Engineer: The target is a heavy-metal-associated domain-containing protein from Streptomycetaceae.

Target sequence: MSCCSTDGNCSTATATPTGDDGTTSVYTVSGMTCGHCKATLTREIGALDGVLAVDVDLDSGRVAVTTAGEADDALIAKTVDEAGYELTGRTA

Starting antibody Fv, numbered sequentially along each chain: VH: EVQLVESGGVLVKPGGSLKLSCAASGFTFSEYPMSWVRQTPEKRLEWVATISQSGSNIYYTDDVKGRFTVSRDNARNNLFLQMSHLRSEDTGIYYCSRNLTYLTFEFWGRGTTLTVSS VL: DIQMTQSPTSLSVSVGETVTITCRISENVNDRVAWYQQKEGKSPQLLVYAADLLEDGVPSRFSGSGSGTQYSLKINSLQSEDFGNYYCQHDYGGTATFGGGTKVEIK

Structure prediction before any mutation:
Amino acid sequence: MSCCSTDGNCSTATATPTGDDGTTSVYTVSGMTCGHCKATLTREIGALDGVLAVDVDLDSGRVAVTTAGEADDALIAKTVDEAGYELTGRTA
Amino acid sequence: EVQLVESGGVLVKPGGSLKLSCAASGFTFSEYPMSWVRQTPEKRLEWVATISQSGSNIYYTDDVKGRFTVSRDNARNNLFLQMSHLRSEDTGIYYCSRNLTYLTFEFWGRGTTLTVSS
Amino acid sequence: DIQMTQSPTSLSVSVGETVTITCRISENVNDRVAWYQQKEGKSPQLLVYAADLLEDGVPSRFSGSGSGTQYSLKINSLQSEDFGNYYCQHDYGGTATFGGGTKVEIK
Repeated sequence: MSCCSTDGNCSTATATPTGDDGTTSVYTVSGMTCGHCKATLTREIGALDGVLAVDVDLDSGRVAVTTAGEADDALIAKTVDEAGYELTGRTA
Repeated sequence: EVQLVESGGVLVKPGGSLKLSCAASGFTFSEYPMSWVRQTPEKRLEWVATISQSGSNIYYTDDVKGRFTVSRDNARNNLFLQMSHLRSEDTGIYYCSRNLTYLTFEFWGRGTTLTVSS
Repeated sequence: DIQMTQSPTSLSVSVGETVTITCRISENVNDRVAWYQQKEGKSPQLLVYAADLLEDGVPSRFSGSGSGTQYSLKINSLQSEDFGNYYCQHDYGGTATFGGGTKVEIK
């Protein structure tokens, strides 16, 4: 099996602005071939501090990540790598 | 085995204050975002608050802003909800949740019941 | 605000029947939908997240589907332990909103 495995009011106390829109960054990820990949990436990326949403599109090989502030591209890349995939770029 | 045990729910008069606790065990507490979710007497589920792994990001539903404060003690594996200016519509069962993502409630405790009544 | 309507409000069904519960949402929520089961006297349990991903340990007779503004939970060949309340939930817009629930009970 070559795949592994998968994606919104706030009052802030001190550290984070009160906005709830988030910023969405779109990455290209190689090695995603099935729904197990969607579940793995959704869980692993979604567990990162400050990540509000993850949307994995297996057909295009893209992963959209919505974050409270600016995305930490290096941390996301490391998380994808540790899950067994490769972040190959960022398209937005 | 993931275990979440809420406590502190009692009968309180409107305008009162109360602190709920959730004791967590069976997992590395600091690695997961945590939430409070409540269930009304009519069985409706309502998200109350979410706190990130480190406590640096905190989110509340609009109805509780300015009245409730969520916090966590990662050294002692506890989640808290400090409530003030309680209203009758705050009545319900309060569940502690270990989250899959910041608003996906993967594991739920057994709940503690708060009644706000004259 | 994003409105969420869950239907039906209740179902009377027999063991072995197939059940479909629907959640309609006033805006496209980009598959940010979860489904929960709550058995009588128990806490809710996650069944499905991200519209169609099955939580670990949930029987394969449960499945989620849908996109955009309409999502469904399907229970194939309902078992006696499946009676209870079911809730959809979205987290689009940075808040969590639950549907009103569906009570599934013995016919």

Analyst: All structures and outcomes here are computed predictions, untested by experiment.

Engineer: Does the first trial, heavy-chain S54D/Y102F, enhance binding?

Analyst: Yes, predicted binding improves greatly, and both changes carry forward. Heavy-chain F102 still rests against target L52, and shedding the hydroxyl may suit that hydrophobic neighbour. Heavy-chain D54 now hydrogen-bonds to target D49 through its backbone, though it brings two negative charges together. The pose also shifts, so neither change can take the credit alone.

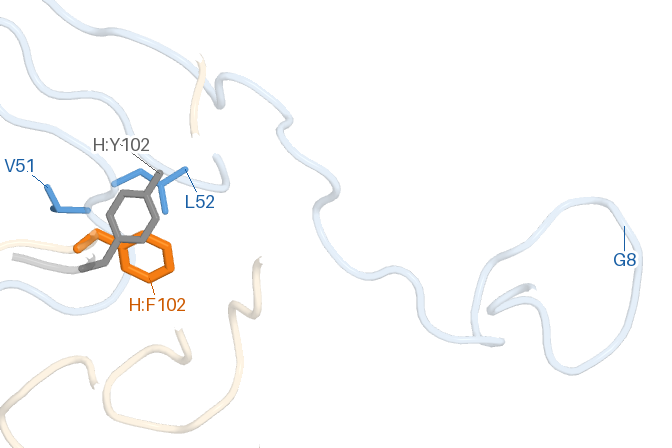
Heavy-chain Y102F, with the old side chain gray, the new one orange, and target G8, V51 and L52 blue. These views use one predicted model apiece and draw its polar contacts as dashes; a bond that most other predictions lack is treated as absent in the text.

Engineer: Does light-chain N30V/G94D loosen the hold on the target?

Analyst: Yes, the modelled hold is weaker, so the pair is dropped. Light-chain position 30 only grazes target D55 either way. Light-chain D94 gains a hydrogen bond to the backbone of target G22 but sits near target D21, which may repel it. The binder moves, and light-chain R32 loses its salt bridge to target D55.

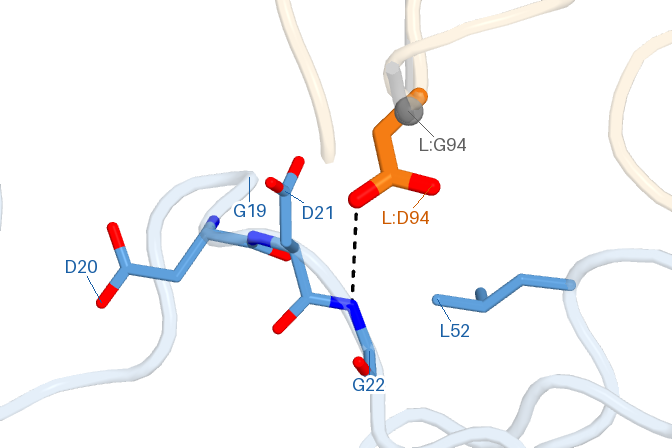
Light-chain G94D beside target G19, D20, D21 and G22.

Engineer: Should light-chain R32M/L53E bind worse than the best design so far?

Analyst: Yes, it is predicted to bind worse and is set aside. In a shifted pose, light-chain M32 lies against target V54 and has no charge to pair with target D55. Light-chain E53 still meets target K38 and A39, but is more polar than leucine. Either change could be responsible.

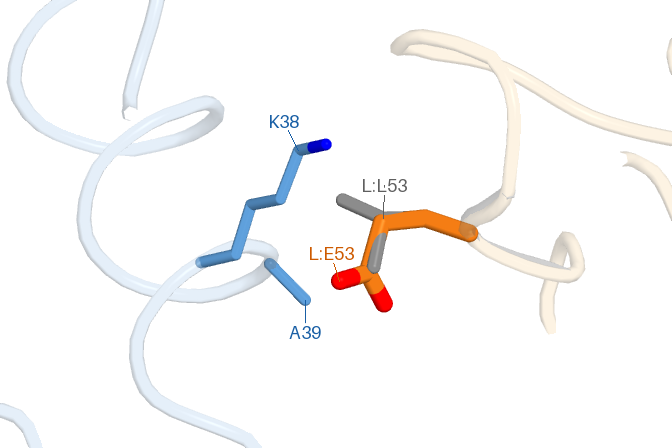
Light-chain L53E near target K38 and A39, with the old binder laid onto the new pose.

Engineer: After light-chain A50I, does binding go down?

Analyst: Yes, computed binding falls sharply, so alanine stays. Its backbone hydrogen bond to target K38 disappears, and isoleucine only brushes target K38, T42 and V54. The bridge from light-chain R32 to target D55 goes too. The branched side chain may keep this loop from settling closely.

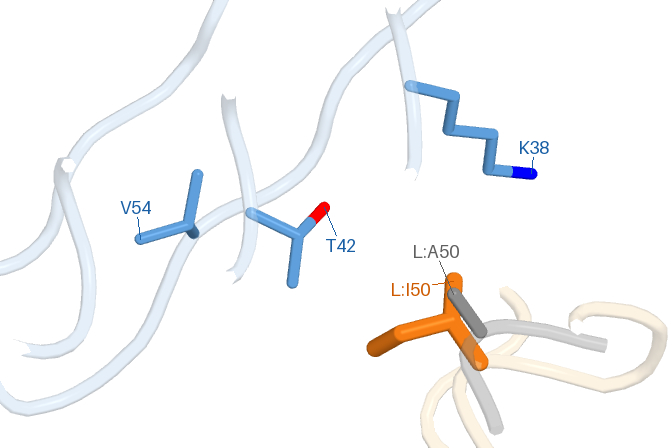
Light-chain A50I with target K38, T42 and V54.

Engineer: Does light-chain Y49W/A50K enhance binding?

Analyst: No, it reduces predicted binding and is not kept. Light-chain K50 retains the backbone bond to target K38 and adds packing, a hydrogen bond to the backbone of target V54 and a salt bridge to target D55. Light-chain W49 covers target A39, T42 and R43 but loses tyrosine's hydrogen bond to that arginine. That loss, or the accompanying shift in pose, may outweigh the new contacts.

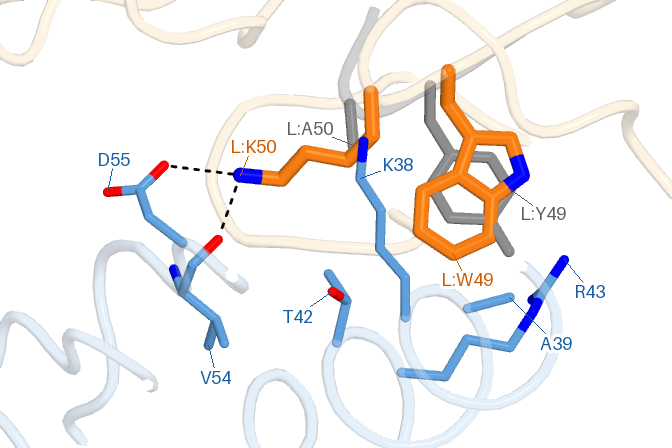
Light-chain Y49W/A50K among target K38, A39, T42, R43, V54 and D55.

Engineer: Does heavy-chain S56W with light-chain Y49M weaken the hold?

Analyst: Yes, the expected hold is far weaker, and both are discarded. Light-chain M49 touches target R43 without tyrosine's hydrogen bond or its packing on target T42. Heavy-chain position 56 trades a faint contact with target D49 for one with target P17. As the binder moves, heavy-chain D54 and light-chain A50 lose their backbone bonds to the target, so the disruption spans both chains.

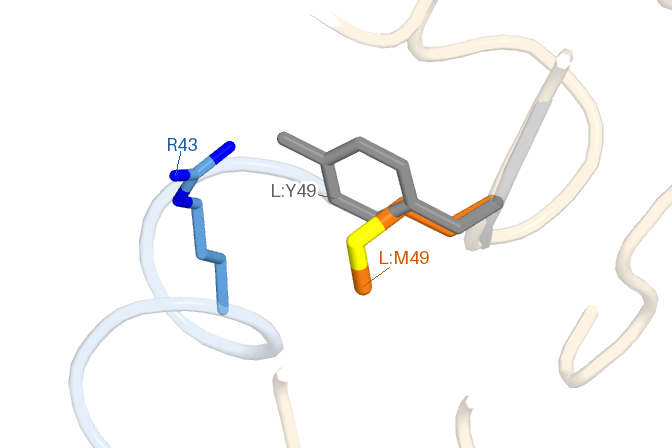
Light-chain Y49M beside target R43, with the old binder laid onto the new pose.

Engineer: Should light-chain Y49N/G93K bind worse than the best design so far?

Analyst: Yes, far worse by prediction, so it is dropped. No reliable pose emerges, leaving the new contacts unknown. Asparagine may be too short to replace tyrosine against target T42 and R43, but the lysine, replacing a glycine that skims target G19 and D21, could also matter.

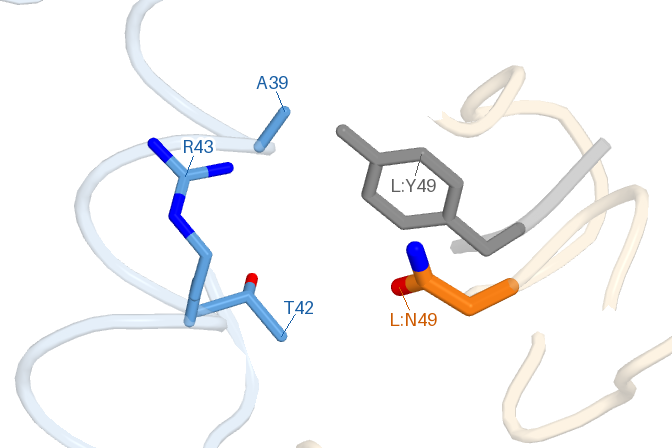
Light-chain Y49N with target A39, T42 and R43.

Engineer: After heavy-chain Q53P, does binding drop?

Analyst: No, predicted binding rises, and proline carries forward. It gives up glutamine's hydrogen bond to the backbone of target A47 but stays against target D49. Heavy-chain P33 and D54 gain packing on target A47 and D49 respectively, and heavy-chain N57 bonds to the backbone of target G50. Proline may hold the loop in a favorable shape, offsetting the loss of the light-chain R32 salt bridge and the light-chain A50 backbone bond.

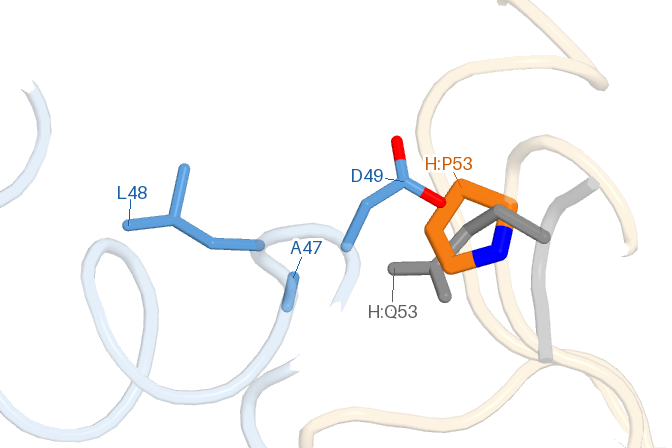
Heavy-chain Q53P beside target A47, L48 and D49.

Engineer: Does heavy-chain N57T enhance binding?

Analyst: Yes, it enhances modelled binding and joins the best design so far. Threonine loses the hydrogen bond to target G50 and only lightly touches target G50, L52 and A68. However, light-chain R32 regains its bridge to target D55 and packs against target A53. The benefit may be indirect, since the local contacts don't explain it.

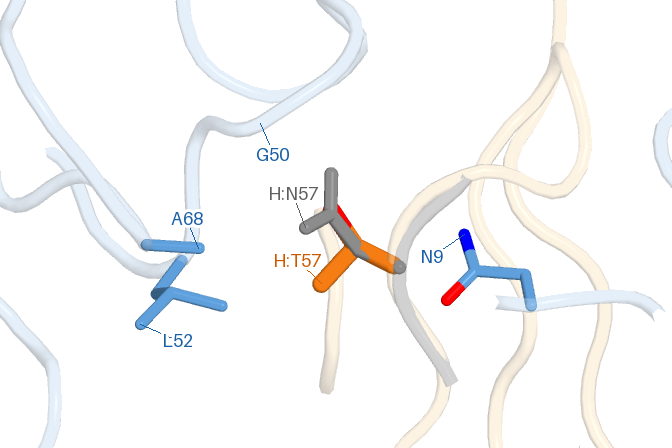
Heavy-chain N57T near target G50, L52 and A68, with the old binder laid onto the new pose.

Engineer: Does reverting with heavy-chain D54S reduce the hold?

Analyst: No, the predicted hold is about the same, and aspartate stays. Serine keeps the backbone bond to target D49, removes the like charge and adds a hydrogen bond. Heavy-chain S52 and S56 also bond to that residue, without net benefit. This hints that heavy-chain Y102F drove the first trial's gain, although the surrounding loop now differs.

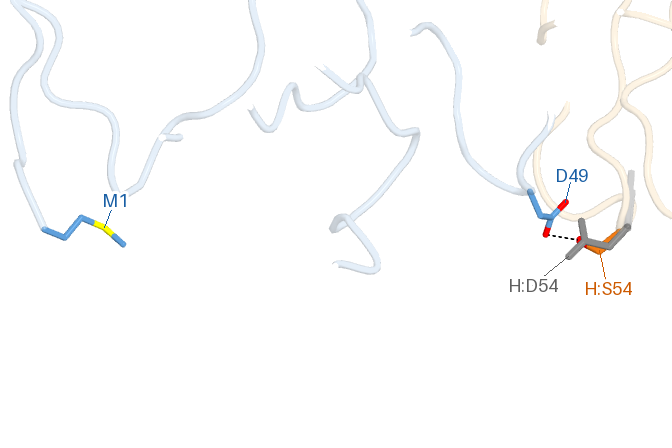
Heavy-chain D54S with target M1 and D49.

Engineer: Should heavy-chain P53Q with light-chain Y49H bind worse than the best design so far?

Analyst: Yes, it is expected to bind far worse, and neither is kept. The binder cannot be placed with confidence. It loses a proline that helps on its own and the tyrosine that engages target T42 and R43, so both changes plausibly contribute.

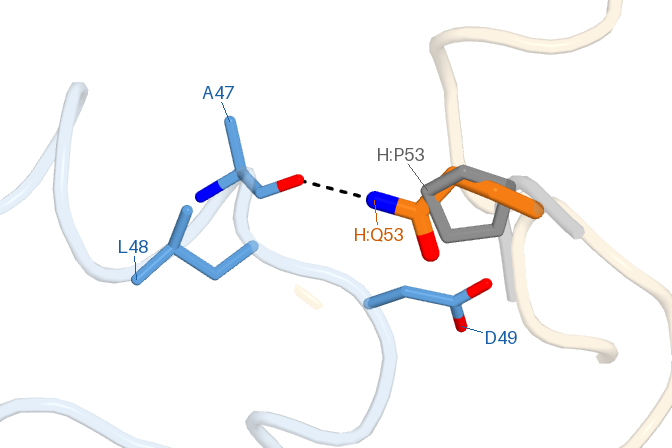
Heavy-chain P53Q beside target A47, L48 and D49.

Engineer: After heavy-chain T101I, does binding go down?

Analyst: Yes, predicted binding drops steeply, so threonine remains. It sits against target G46, where the absence of a side chain allows a close approach to the helix. Isoleucine is larger and lacks the hydroxyl, so it may fit poorly, but there is no trustworthy pose to confirm that.

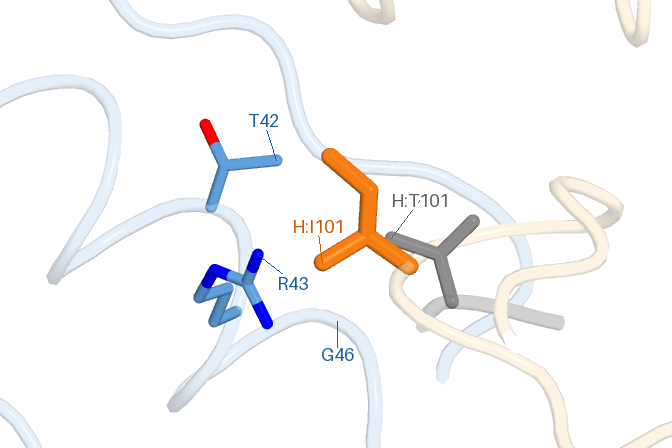
Heavy-chain T101I near target T42, R43 and G46, with the variant laid onto the earlier pose.

Engineer: Does heavy-chain E31V/F102L enhance binding?

Analyst: No, it greatly reduces computed binding and is rejected. Heavy-chain position 31 hardly reaches target A47 either way. In a shifted pose, heavy-chain L102 packs against target G50 and L52 and makes a backbone bond with target V51. Heavy-chain T101 gains contacts with target L52, while heavy-chain Y59 leaves it for target A68, and heavy-chain D54 loses its bond and packing with target D49. The aromatic ring may help keep the binder aligned, though this pair doesn't isolate it.

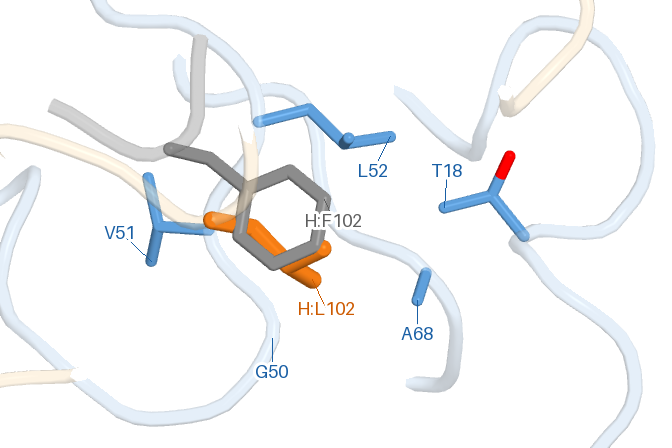
Heavy-chain F102L among target G50, V51, L52 and A68.

Engineer: Does light-chain L53D loosen the hold?

Analyst: Yes, the modelled hold is much weaker, and leucine stays. Aspartate still touches target K38, with no salt bridge, and loses target A39. Light-chain R32 also loses its bridge to target D55. This spot seems to favor nonpolar packing despite the nearby lysine.

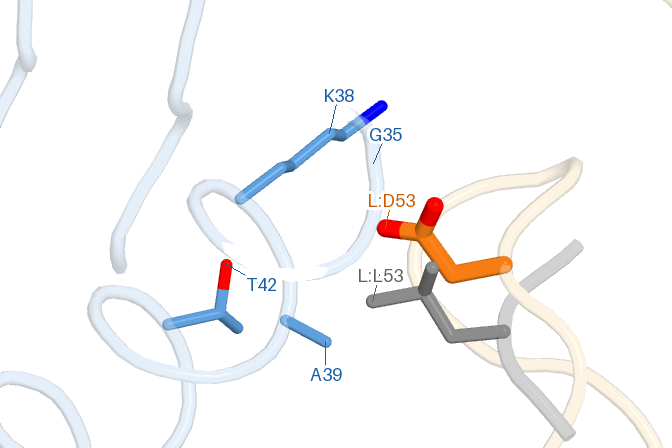
Light-chain L53D with target G35, K38, A39 and T42.

Engineer: Should heavy-chain T101R with light-chain L53T bind worse than the best design so far?

Analyst: Yes, the prediction is far worse, so both are dropped. Without a dependable pose, I can only infer that arginine crowds target G46, or that threonine covers target K38 and A39 less well than leucine.

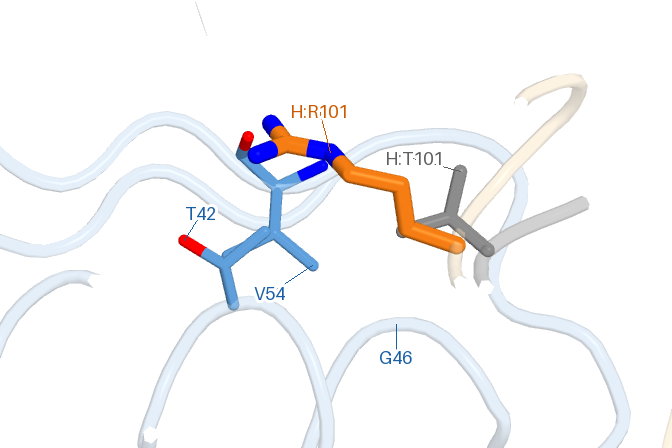
Heavy-chain T101R near target T42, G46 and V54, with the variant laid onto the earlier pose.

Engineer: Which design is best overall?

Analyst: Heavy-chain Q53P/S54D/N57T/Y102F, with the light chain unchanged. It has a confidently modelled interface and is predicted to bind far better than the start.

Its sequence: VH: EVQLVESGGVLVKPGGSLKLSCAASGFTFSEYPMSWVRQTPEKRLEWVATISPDGSTIYYTDDVKGRFTVSRDNARNNLFLQMSHLRSEDTGIYYCSRNLTFLTFEFWGRGTTLTVSS VL: DIQMTQSPTSLSVSVGETVTITCRISENVNDRVAWYQQKEGKSPQLLVYAADLLEDGVPSRFSGSGSGTQYSLKINSLQSEDFGNYYCQHDYGGTATFGGGTKVEIK

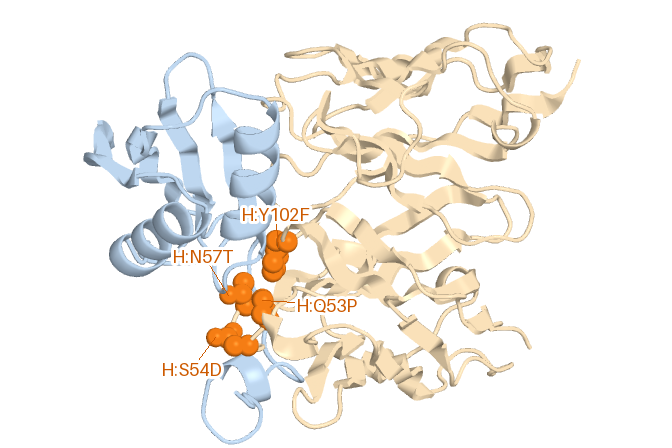
The final complex, with the target pale blue, the binder pale orange and the changed side chains as orange spheres.

Engineer: What does this target want from a binder?

Analyst: Along the target's helix, the predictions favor compact heavy-chain T101 against G46, nonpolar light-chain L53 over K38 and A39, and probably light-chain Y49 at T42 and R43, though it is never changed alone. Target R43 also meets heavy-chain L100 and pairs with heavy-chain E106 and light-chain E55, while target K38 pairs with light-chain D52; those binder positions are untested.

Beyond the helix, they favor aromatic heavy-chain F102 and Y59 on target L52, positive light-chain R32 near target D55, and heavy-chain P53 and T57 in the loop by target D49. Heavy-chain position 54 accepts serine or aspartate.

They disfavor extra bulk at heavy-chain 101 or light-chain 50, acids at light-chain 53, and possibly an acid near target D21. Added contacts alone do not reliably improve predicted binding, especially when existing ones are displaced.